The starting design is an antibody Fv that lies across the strands of HofO, a DNA utilization protein from Enterobacter. All structures and binding outcomes here are in silico predictions, with designs compared by a model's scoring of the interface.

Target: MKATVPGRERPFSPLEFQAEGTRLVHWRPRQGGGELVLDAGWEQIPEVFSRLALRDVKVSAFTLAPEGSLLRLSVQLEQNDAN

Starting design: VH: EVQLVESGGGLVQPGGSLRLSCAASGFTFSDYFMNWVRQAPGKGLEWVGEIISSDGLSTTHYAESVKGRFTISRDDSKNSLYLQMNSLKTEDTAVYYCARNGYSLAGFPPNPGDLAPWGQGTTVTVSS VL: DIVMTQTPLSLSVTPGQPASISCKSSQSLLLPSGYDDLNWVLQKPGQSPQRLIYEASNRASGVPDRFSGSGSGTDFTLKISRVEAEDVGVYYCMQHKTPRTFGQGTKLEIK

Predicted starting complex, target first:
Amino acid sequence: MKATVPGRERPFSPLEFQAEGTRLVHWRPRQGGGELVLDAGWEQIPEVFSRLALRDVKVSAFTLAPEGSLLRLSVQLEQNDAN
Amino acid sequence: EVQLVESGGGLVQPGGSLRLSCAASGFTFSDYFMNWVRQAPGKGLEWVGEIISSDGLSTTHYAESVKGRFTISRDDSKNSLYLQMNSLKTEDTAVYYCARNGYSLAGFPPNPGDLAPWGQGTTVTVSS
Amino acid sequence: DIVMTQTPLSLSVTPGQPASISCKSSQSLLLPSGYDDLNWVLQKPGQSPQRLIYEASNRASGVPDRFSGSGSGTDFTLKISRVEAEDVGVYYCMQHKTPRTFGQGTKLEIK
């Protein structure tokens, strides 16, 4: 995880979440936001939220459900600059 | 102009194989998820599968009706999407479209939407 | 898989009259944010499909305002307030979860 530039959030990119321990299932952009869907292990869930906090997005809602041996995390994001 | 052009369709016997191609232009191909959708004669649309692009990794999803027989791949250096179809059945007879997600790896496209644009399609006929 | 059921499957409309198409999903399409990820697609005769409506009620760029989408959860409707000749074709609803699935299509004709 890279530190942000002082005083500015980094731009959100869904591809950042296609990584070891987290798998990008979907990215579904919508007006002013989008849905990020990941499959991840329990231990990776806090890091996902920590990474999102360093981006130019706001989490408005999320769900977490079992998906086989992993967890399916669905996050509703709002783009900070769109407001 | 954003364009998608499918090719490689033809007549093949049941149990045979065929590889379809989709040539993309007018946009940054590596930034978008890509899809295959098919339409059997006189029937509706059926999603076949999707592939995303990542640095060194690809994730694919398939409809249950083709899982294990079809493989989606892409070559970002050639702006090309592929569909390898094996163990073909008569039920696979269709026009095959490639379609781009209305998705950008830059995060938030100004006009989001699903599956736009679509190519004009290529016809696959599976018959004895 | 989420089954999408459209009614009617065929519709014949006098020019200038309204049309209405129903789409029902076997599972809720409602997201936690309060939006439904339902899309409407139009395939005009001899053409490839094109997007029409996203998020159940938002018109895609260039779509006339006589088209409107509504509904939530499992029940959705596409309405055309005044049908015109260029509206002929087959209308599909689609949900975008994995796997994506389409309704059977509704053929719109002018009588």
């Amino acid at each position: 995880m890279k530190a942000t530039v002082p005083g500015r959030e980094r731009p959100f990119s869904p591809l950042e979440f296609q990584a070891e321990g987290t798998r990008l299932v979907h990215w579904r952009p919508r007006q002013g936001g989008g849905e990020l869907v990941l499959d991840a292990g329990w231990e990776q869930i806090p890091e996902v939220f920590s990474r999102l906090a360093l981006r130019d997005v706001k989490v408005s809602a999320f769900t977490l459900a079992p998906e086989g041996s992993l967890l399916r995390l669905s996050v509703q994001l709002e783009q900070n600059d769109a407001n | 102009e954003v364009q998608l052009v499918e090719s490689g369709g033809g007549l093949v016997q049941p149990g045979g194989s065929l590889r379809l191609s989709c040539a993309a232009s007018g946009f940054t191909f590596s930034d978008y998820f890509m899809n295959w959708v098919r339409q059997a004669p006189g029937k509706g649309l059926e999603w076949v599968g999707e592939i995303i692009s990542s640095d060194g990794l690809s994730t694919t999803h398939y409809a249950e009706s083709v899982k294990g027989r079809f493989t989606i791949s892409r070559d970002d250096s050639k702006n090309s999407l592929y569909l390898q179809m094996n163990s073909l059945k008569t039920e696979d007879t269709a026009v095959y479209y490639c379609a781009r997600n209305g998705y950008s790896l830059a995060g938030f496209p100004p006009n989001p939407g699903d599956l736009a644009p679509w190519g004009q399609g290529t016809t696959v006929t599976v018959s004895s | 898989d989420i089954v999408m059921t459209q009614t009617p499957l065929s519709l014949s409309v006098t020019p200038g009259q309204p049309a209405s198409i129903s789409c029902k999903s076997s599972q809720s399409l409602l997201l936690p944010s309060g939006y439904d990820d339902l899309n409407w697609v139009l395939q005009k005769p001899g053409q490839s499909p094109q997007r029409l409506i996203y998020e159940a009620s938002n018109r895609a760029s260039g779509v006339p305002d006589r088209f409107s989408g509504s509904g939530s959860g499992t029940d959705f409707t596409l309405k055309i307030s005044r049908v015109e000749a260029e509206d002929v074709g087959v209308y599909y609803c689609m949900q975008h979860k994995t796997p994506r699935t389409f309704g059977q299509g509704t053929k719109l004709e002018i009588k």

With each chain numbered sequentially, heavy-chain Phe108 in CDR-H3 nestles among target Phe12, Trp27, Gly33, Val57 and Gln79. Heavy-chain Tyr103 meets target Trp27 and Pro29, while heavy-chain Phe33 and Ile52 cover target Leu24. The light chain reaches target His26, Arg28 and Arg30.

Round 1 makes heavy-chain F33W with light-chain L31Y and T98N. The old phenylalanine rests on target Leu24, the leucine grazes Gln76, and the threonine hydrogen-bonds to His26. The variant outperforms the start in silico and becomes the running best. In a shifted pose, the tryptophan spans target Leu24 and His26, the tyrosine lies against His26, Glu35 and Val37, and the asparagine hydrogen-bonds to Arg23 and Asp39. Larger rings plausibly cover the strands better, though no substitution is tested alone.

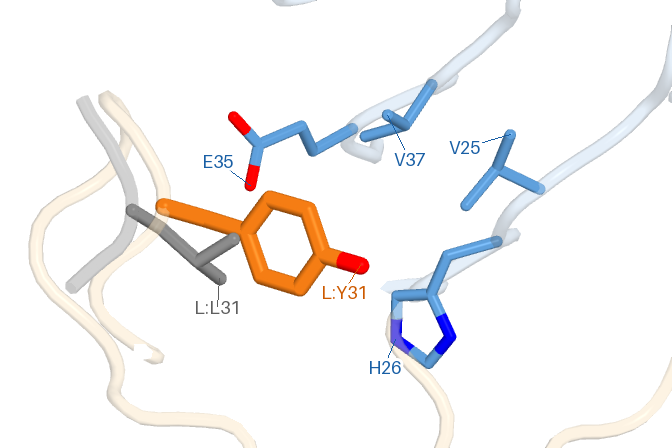
Light-chain L31Y is shown in the new pose, old side chain gray and new orange, with target Val25, His26, Glu35 and Val37 in blue. The close-ups each come from a single predicted structure, whose polar contacts are dashed; the text follows the consensus of the predictions, so the two can differ.

Round 2 combines heavy-chain Y103F and L105I with light-chain Y31L and S33G. Heavy-chain Tyr103 touches target His26, Arg28 and Pro29, and heavy-chain Leu105 touches target Pro14, Leu15 and Trp27. Both light-chain residues contact target Glu35, the serine through hydrogen bonds. The set is predicted to be severely damaging. The model cannot place it reliably, so lost hydroxyls and altered packing are only possible causes.

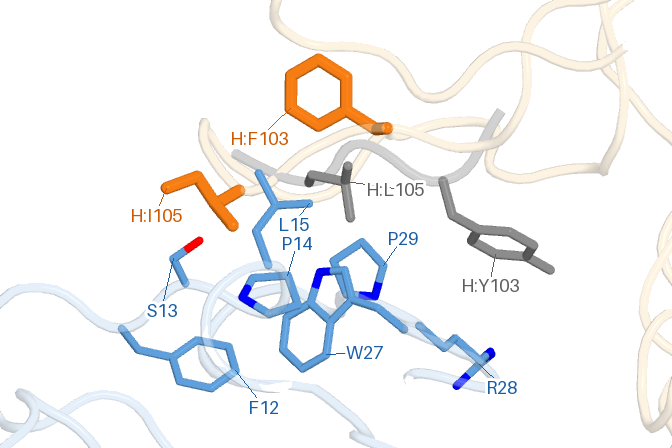
Heavy-chain Y103F and L105I are overlaid on the earlier pose near target Pro14, Leu15, Trp27 and Pro29.

Round 3 changes the same heavy-chain packing residues with Y103E and L105F, adding light-chain N98S where the asparagine bonds to target Arg23 and Asp39. By the model, this design is far less likely to bind. No dependable pose emerges, but a charge in place of a ring, or crowding near the target's helix, could be responsible.

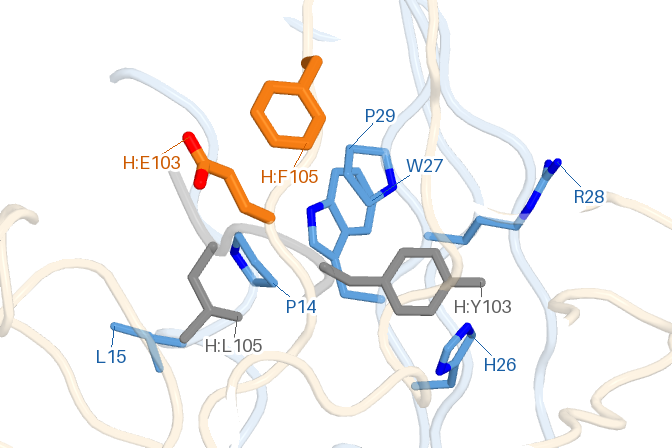
Heavy-chain L105F and Y103E are overlaid on the earlier pose beside target Pro14, Leu15 and His26 through Pro29.

Round 4 replaces heavy-chain prolines with P109D and P112G. The first skims target Pro29 through Gln31, and the second now has no stable contact. The pair is predicted to be advantageous and is carried forward. The aspartate only brushes target Pro29 and the glycine finds no partner, so contacts do not explain the gain. Added loop freedom might.

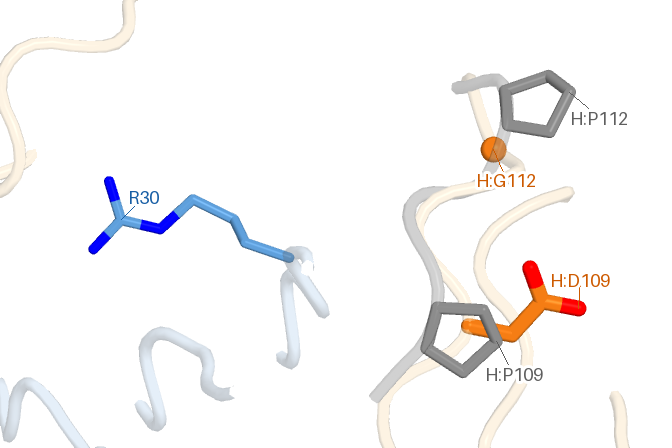
Heavy-chain P109D and P112G appear with target Arg30.

Round 5 brings heavy-chain Y103F and F108D with light-chain S33Y and N98W. The old tyrosine lies on target Arg28 and Pro29, the phenylalanine fills the Phe12 and Trp27 patch, the serine bonds to Glu35, and the asparagine grazes Arg23 and Arg72. The result is far inferior by the score and has no trustworthy pose. A carboxylate in a largely hydrophobic patch is one likely cost among several.

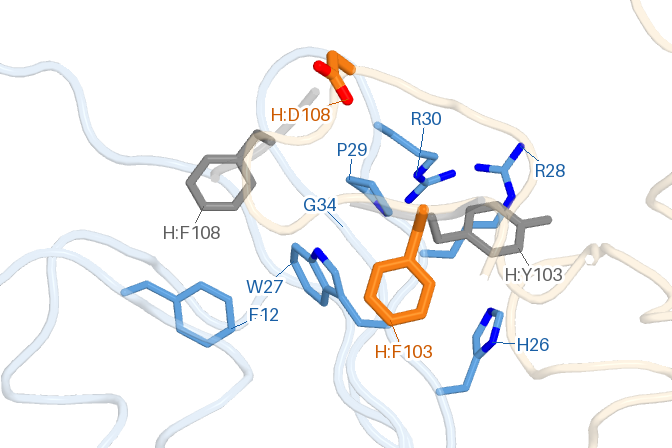
Heavy-chain F108D and Y103F are overlaid on the earlier pose with target Phe12, Trp27, Arg28 and Pro29.

Round 6 pairs heavy-chain W33I with light-chain Y31F. The tryptophan covers target Leu24 through His26, and the tyrosine touches His26. The substitutions are predicted to be tolerated, scoring about level, and the running best stays. The isoleucine makes no steady contact, but the phenylalanine meets target His26, Glu35 and Val37, and light-chain Tyr35 gains a hydrogen bond to target His26. The indole and hydroxyl seem dispensable, or their loss is compensated.

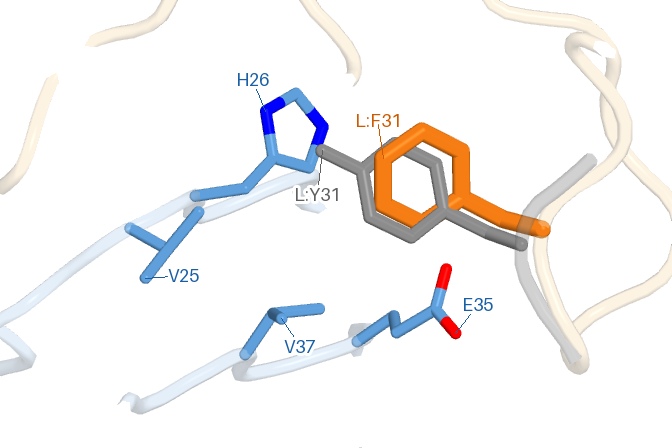
Light-chain Y31F faces target Val25, His26, Glu35 and Val37.

Round 7 tries light-chain E55Q and K97W. The glutamate has no regular partner here, while the lysine's backbone bonds to target Arg72. This variant underperforms badly in silico. With no reliable pose, contacts cannot say whether the changed charges or the added bulk matter.

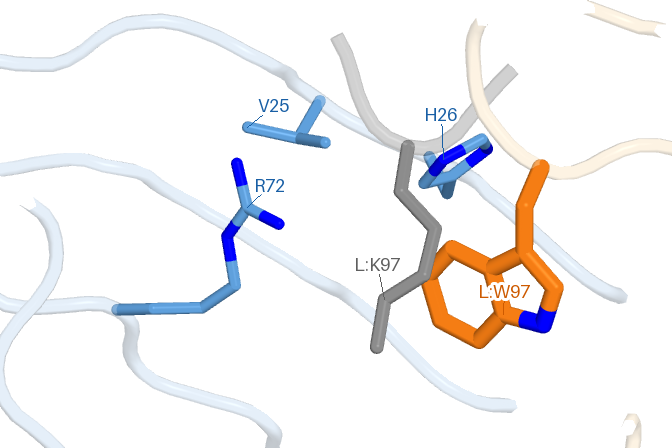
Light-chain K97W is shown with target Val25, His26 and Arg72.

Round 8 introduces heavy-chain I52V, G56K and N111S with light-chain P32L. The isoleucine touches target Leu24 and the proline touches Thr63 and Ser74, while the other two lack steady contacts. Superior by the score, this becomes the running best. Light-chain Leu32 spreads over target Ala61, Phe62 and Ser74 through Gln76, and its backbone bonds to target Glu35. Light-chain Ser33, Tyr35 and Asn98 gain hydrogen bonds to target Gln76, His26 and Glu67, respectively. The new heavy-chain residues make glancing contact at most. The leucine, offering a longer nonpolar side chain and the backbone NH that proline lacks, is a plausible contributor, but its effect is not isolated.

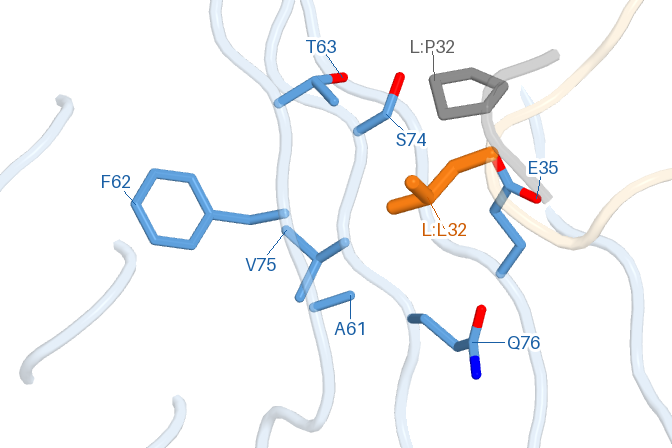
Light-chain P32L sits by target Glu35, Ala61, Phe62, Ser74 and Gln76.

Round 9 makes heavy-chain W33I and light-chain S33H. The tryptophan still covers target Leu24 through His26, and the serine hydrogen-bonds to Glu35 and Gln76. The model finds binding much less likely. The isoleucine again loses touch, the histidine merely leans on target Gln76, and the bonds from light-chain positions 32 and 33 to target Glu35 disappear. Since W33I was tolerated in another combination, suspicion falls on a histidine too bulky for the serine's site.

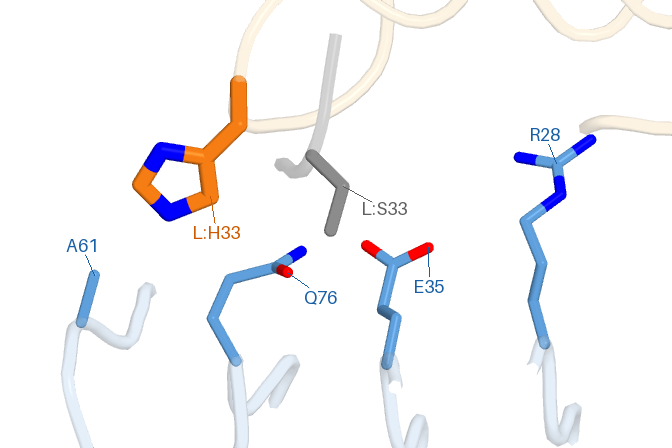
Light-chain S33H appears among target Arg28, Glu35, Ala61 and Gln76.

Round 10 takes heavy-chain V52Y, T59M and F108Q with light-chain E55D. The valine grazes target Leu15, Gln18 and Leu24, the threonine bonds to Gln18, the phenylalanine occupies the Phe12 and Trp27 patch, and the glutamate now forms a salt bridge with Arg28. The predicted damage is large, and no convincing pose remains. Losing aromatic burial and polar pairings together may account for it.

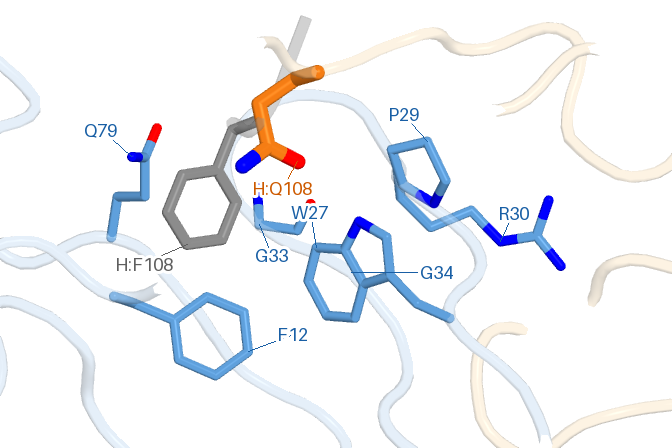
Heavy-chain F108Q is shown near target Phe12, Trp27, Gly33 and Gln79.

Round 11 tests heavy-chain L105V and P110Y. The leucine contacts target Pro14, Leu15 and Trp27, and the proline contacts Arg30 and Gln31. By the score, the pair is far inferior. The valine no longer reaches target Pro14, the tyrosine settles on Pro29 and Arg30, and heavy-chain Ser104 loses its backbone bond to target Trp27. Either substitution could have unseated CDR-H3.

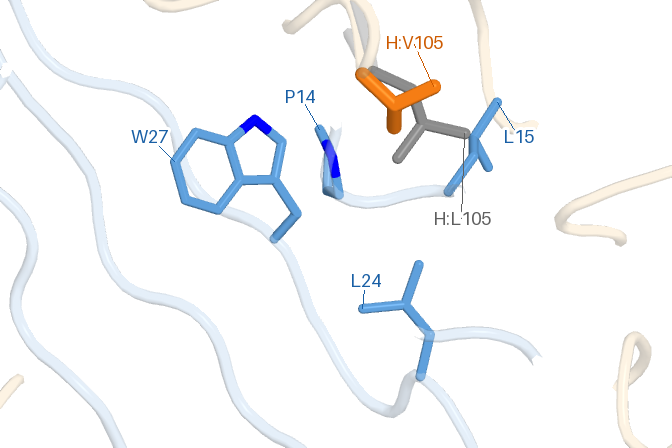
Heavy-chain L105V lies beside target Pro14, Leu15, Leu24 and Trp27.

Round 12 joins heavy-chain D31N to light-chain Y31L and L32I. The aspartate has no steady partner, the tyrosine covers target His26, Glu35 and Val37, and the leucine spans the strands bearing Ala61 and Val75. The design underperforms in silico, though less drastically than the previous one. Light-chain Leu31 meets target Arg28 and Glu35, light-chain Ile32 misses target Ser74 and Val75, and the loop's hydrogen bonds to target Glu35 vanish. Shape seems to matter here beyond hydrophobicity.

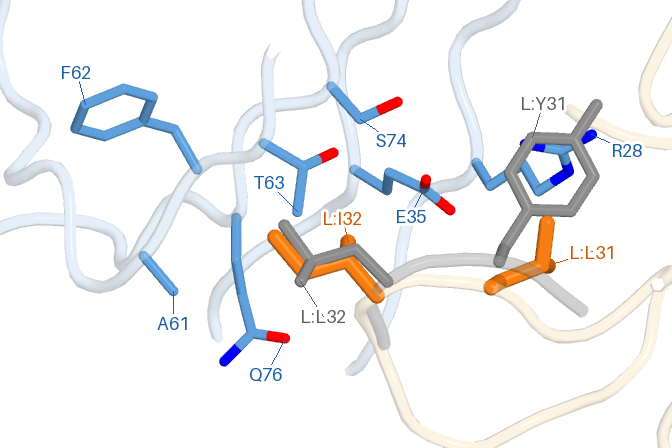
Light-chain L32I and Y31L appear with target Arg28, Glu35, Ala61, Phe62 and Gln76.

Round 13 makes heavy-chain Y103E, S104G, F108G and S111I. The two rings pack around target His26 through Pro29, the first serine's backbone bonds to Trp27, and the second serine brushes Pro29. Binding becomes far less likely, by the model, and the pose is uncertain. Removing both rings probably strips away much of the loop's packing surface.

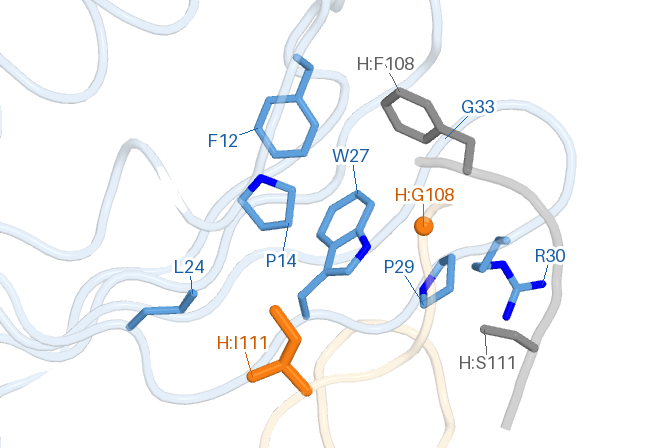
Heavy-chain F108G and S111I are shown with target Phe12, Trp27, Pro29 and Gly33.

Round 14 exchanges serines through heavy-chain S104Y and light-chain S33N. The former serine has the backbone bond to target Trp27, and the latter bonds to Glu35 and Gln76. Together the substitutions are predicted to be highly damaging. There is no reliable pose to inspect, though either site may lack room for a larger residue.

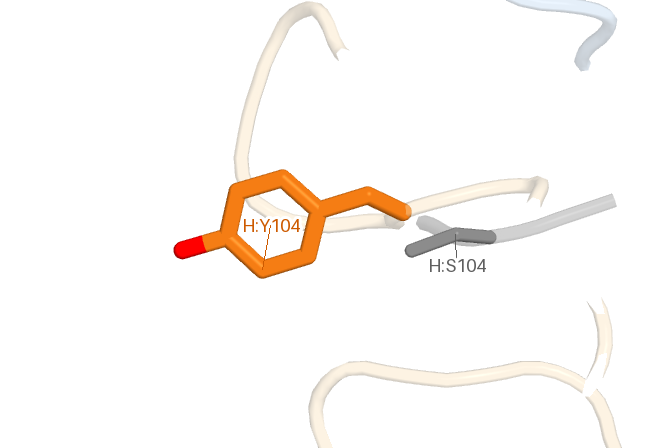
Heavy-chain S104Y is shown with no target residue close enough to draw.

Round 15 combines heavy-chain L105I, G107T and S111D with light-chain Y31E. The leucine touches target Pro14, Leu15 and Trp27, the glycine and serine skim Pro29, and the tyrosine covers His26, Glu35 and Val37. The variant underperforms the running best by a wide margin in silico. The isoleucine loses target Trp27, the threonine and aspartate add little contact, and the new glutamate lies close to target Glu35. Charge repulsion and poorer CDR-H3 packing may both contribute.

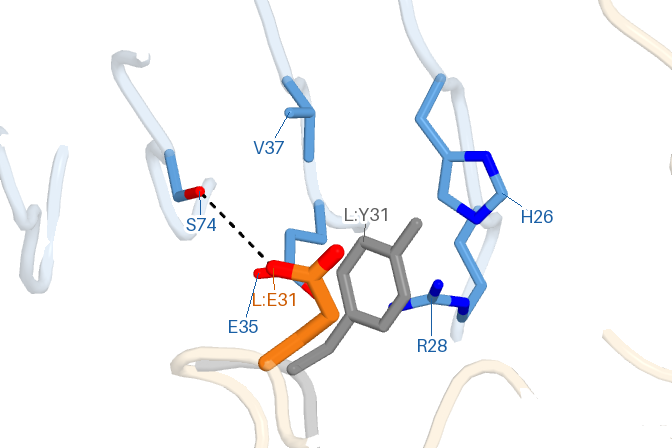
Light-chain Y31E faces target His26, Arg28, Glu35 and Val37.

The best design overall comes from round 8, carrying heavy-chain F33W, I52V, G56K, P109D, N111S and P112G with light-chain L31Y, P32L and T98N. It is far superior to the start by the score, and its interface is predicted with moderate confidence.

Final design: VH: EVQLVESGGGLVQPGGSLRLSCAASGFTFSDYWMNWVRQAPGKGLEWVGEIVSSDKLSTTHYAESVKGRFTISRDDSKNSLYLQMNSLKTEDTAVYYCARNGYSLAGFDPSGGDLAPWGQGTTVTVSS VL: DIVMTQTPLSLSVTPGQPASISCKSSQSLLYLSGYDDLNWVLQKPGQSPQRLIYEASNRASGVPDRFSGSGSGTDFTLKISRVEAEDVGVYYCMQHKNPRTFGQGTKLEIK

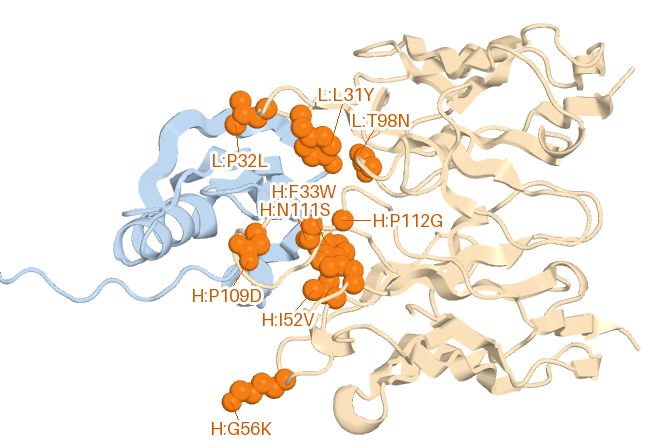
The final complex shows the target in pale blue and the binder in pale orange, with side chains that differ from the start as orange spheres.

The predictions favor a binder that holds this target with both CDR-H3 and CDR-L1, although grouped substitutions make each positional preference an inference. In the heavy chain, they favor phenylalanine at 108 against target Phe12 and Trp27, leucine at 105 reaching target Pro14 and Trp27, tyrosine at 103 along target His26 and Pro29, and a small serine at 104. In the light chain, they favor an aromatic ring at 31, leucine at 32 across the strands, and serine at 33 bonding to target Glu35 and Gln76. Polar contacts with target Gln18, Arg23, Arg28, Glu67 and Arg72 complete the modelled site, while heavy-chain positions 33, 109 and 112 appear more forgiving.

The predictions disfavor acidic or polar replacements for the CDR-H3 rings, beta-branched residues in place of either leucine, extra bulk at either serine, and negative charge beside target Glu35. A new contact is not enough on its own: a salt bridge from light-chain Asp37 to target Arg28 appears repeatedly in inferior variants, each of which also loses the packing of heavy-chain Tyr103 against target His26.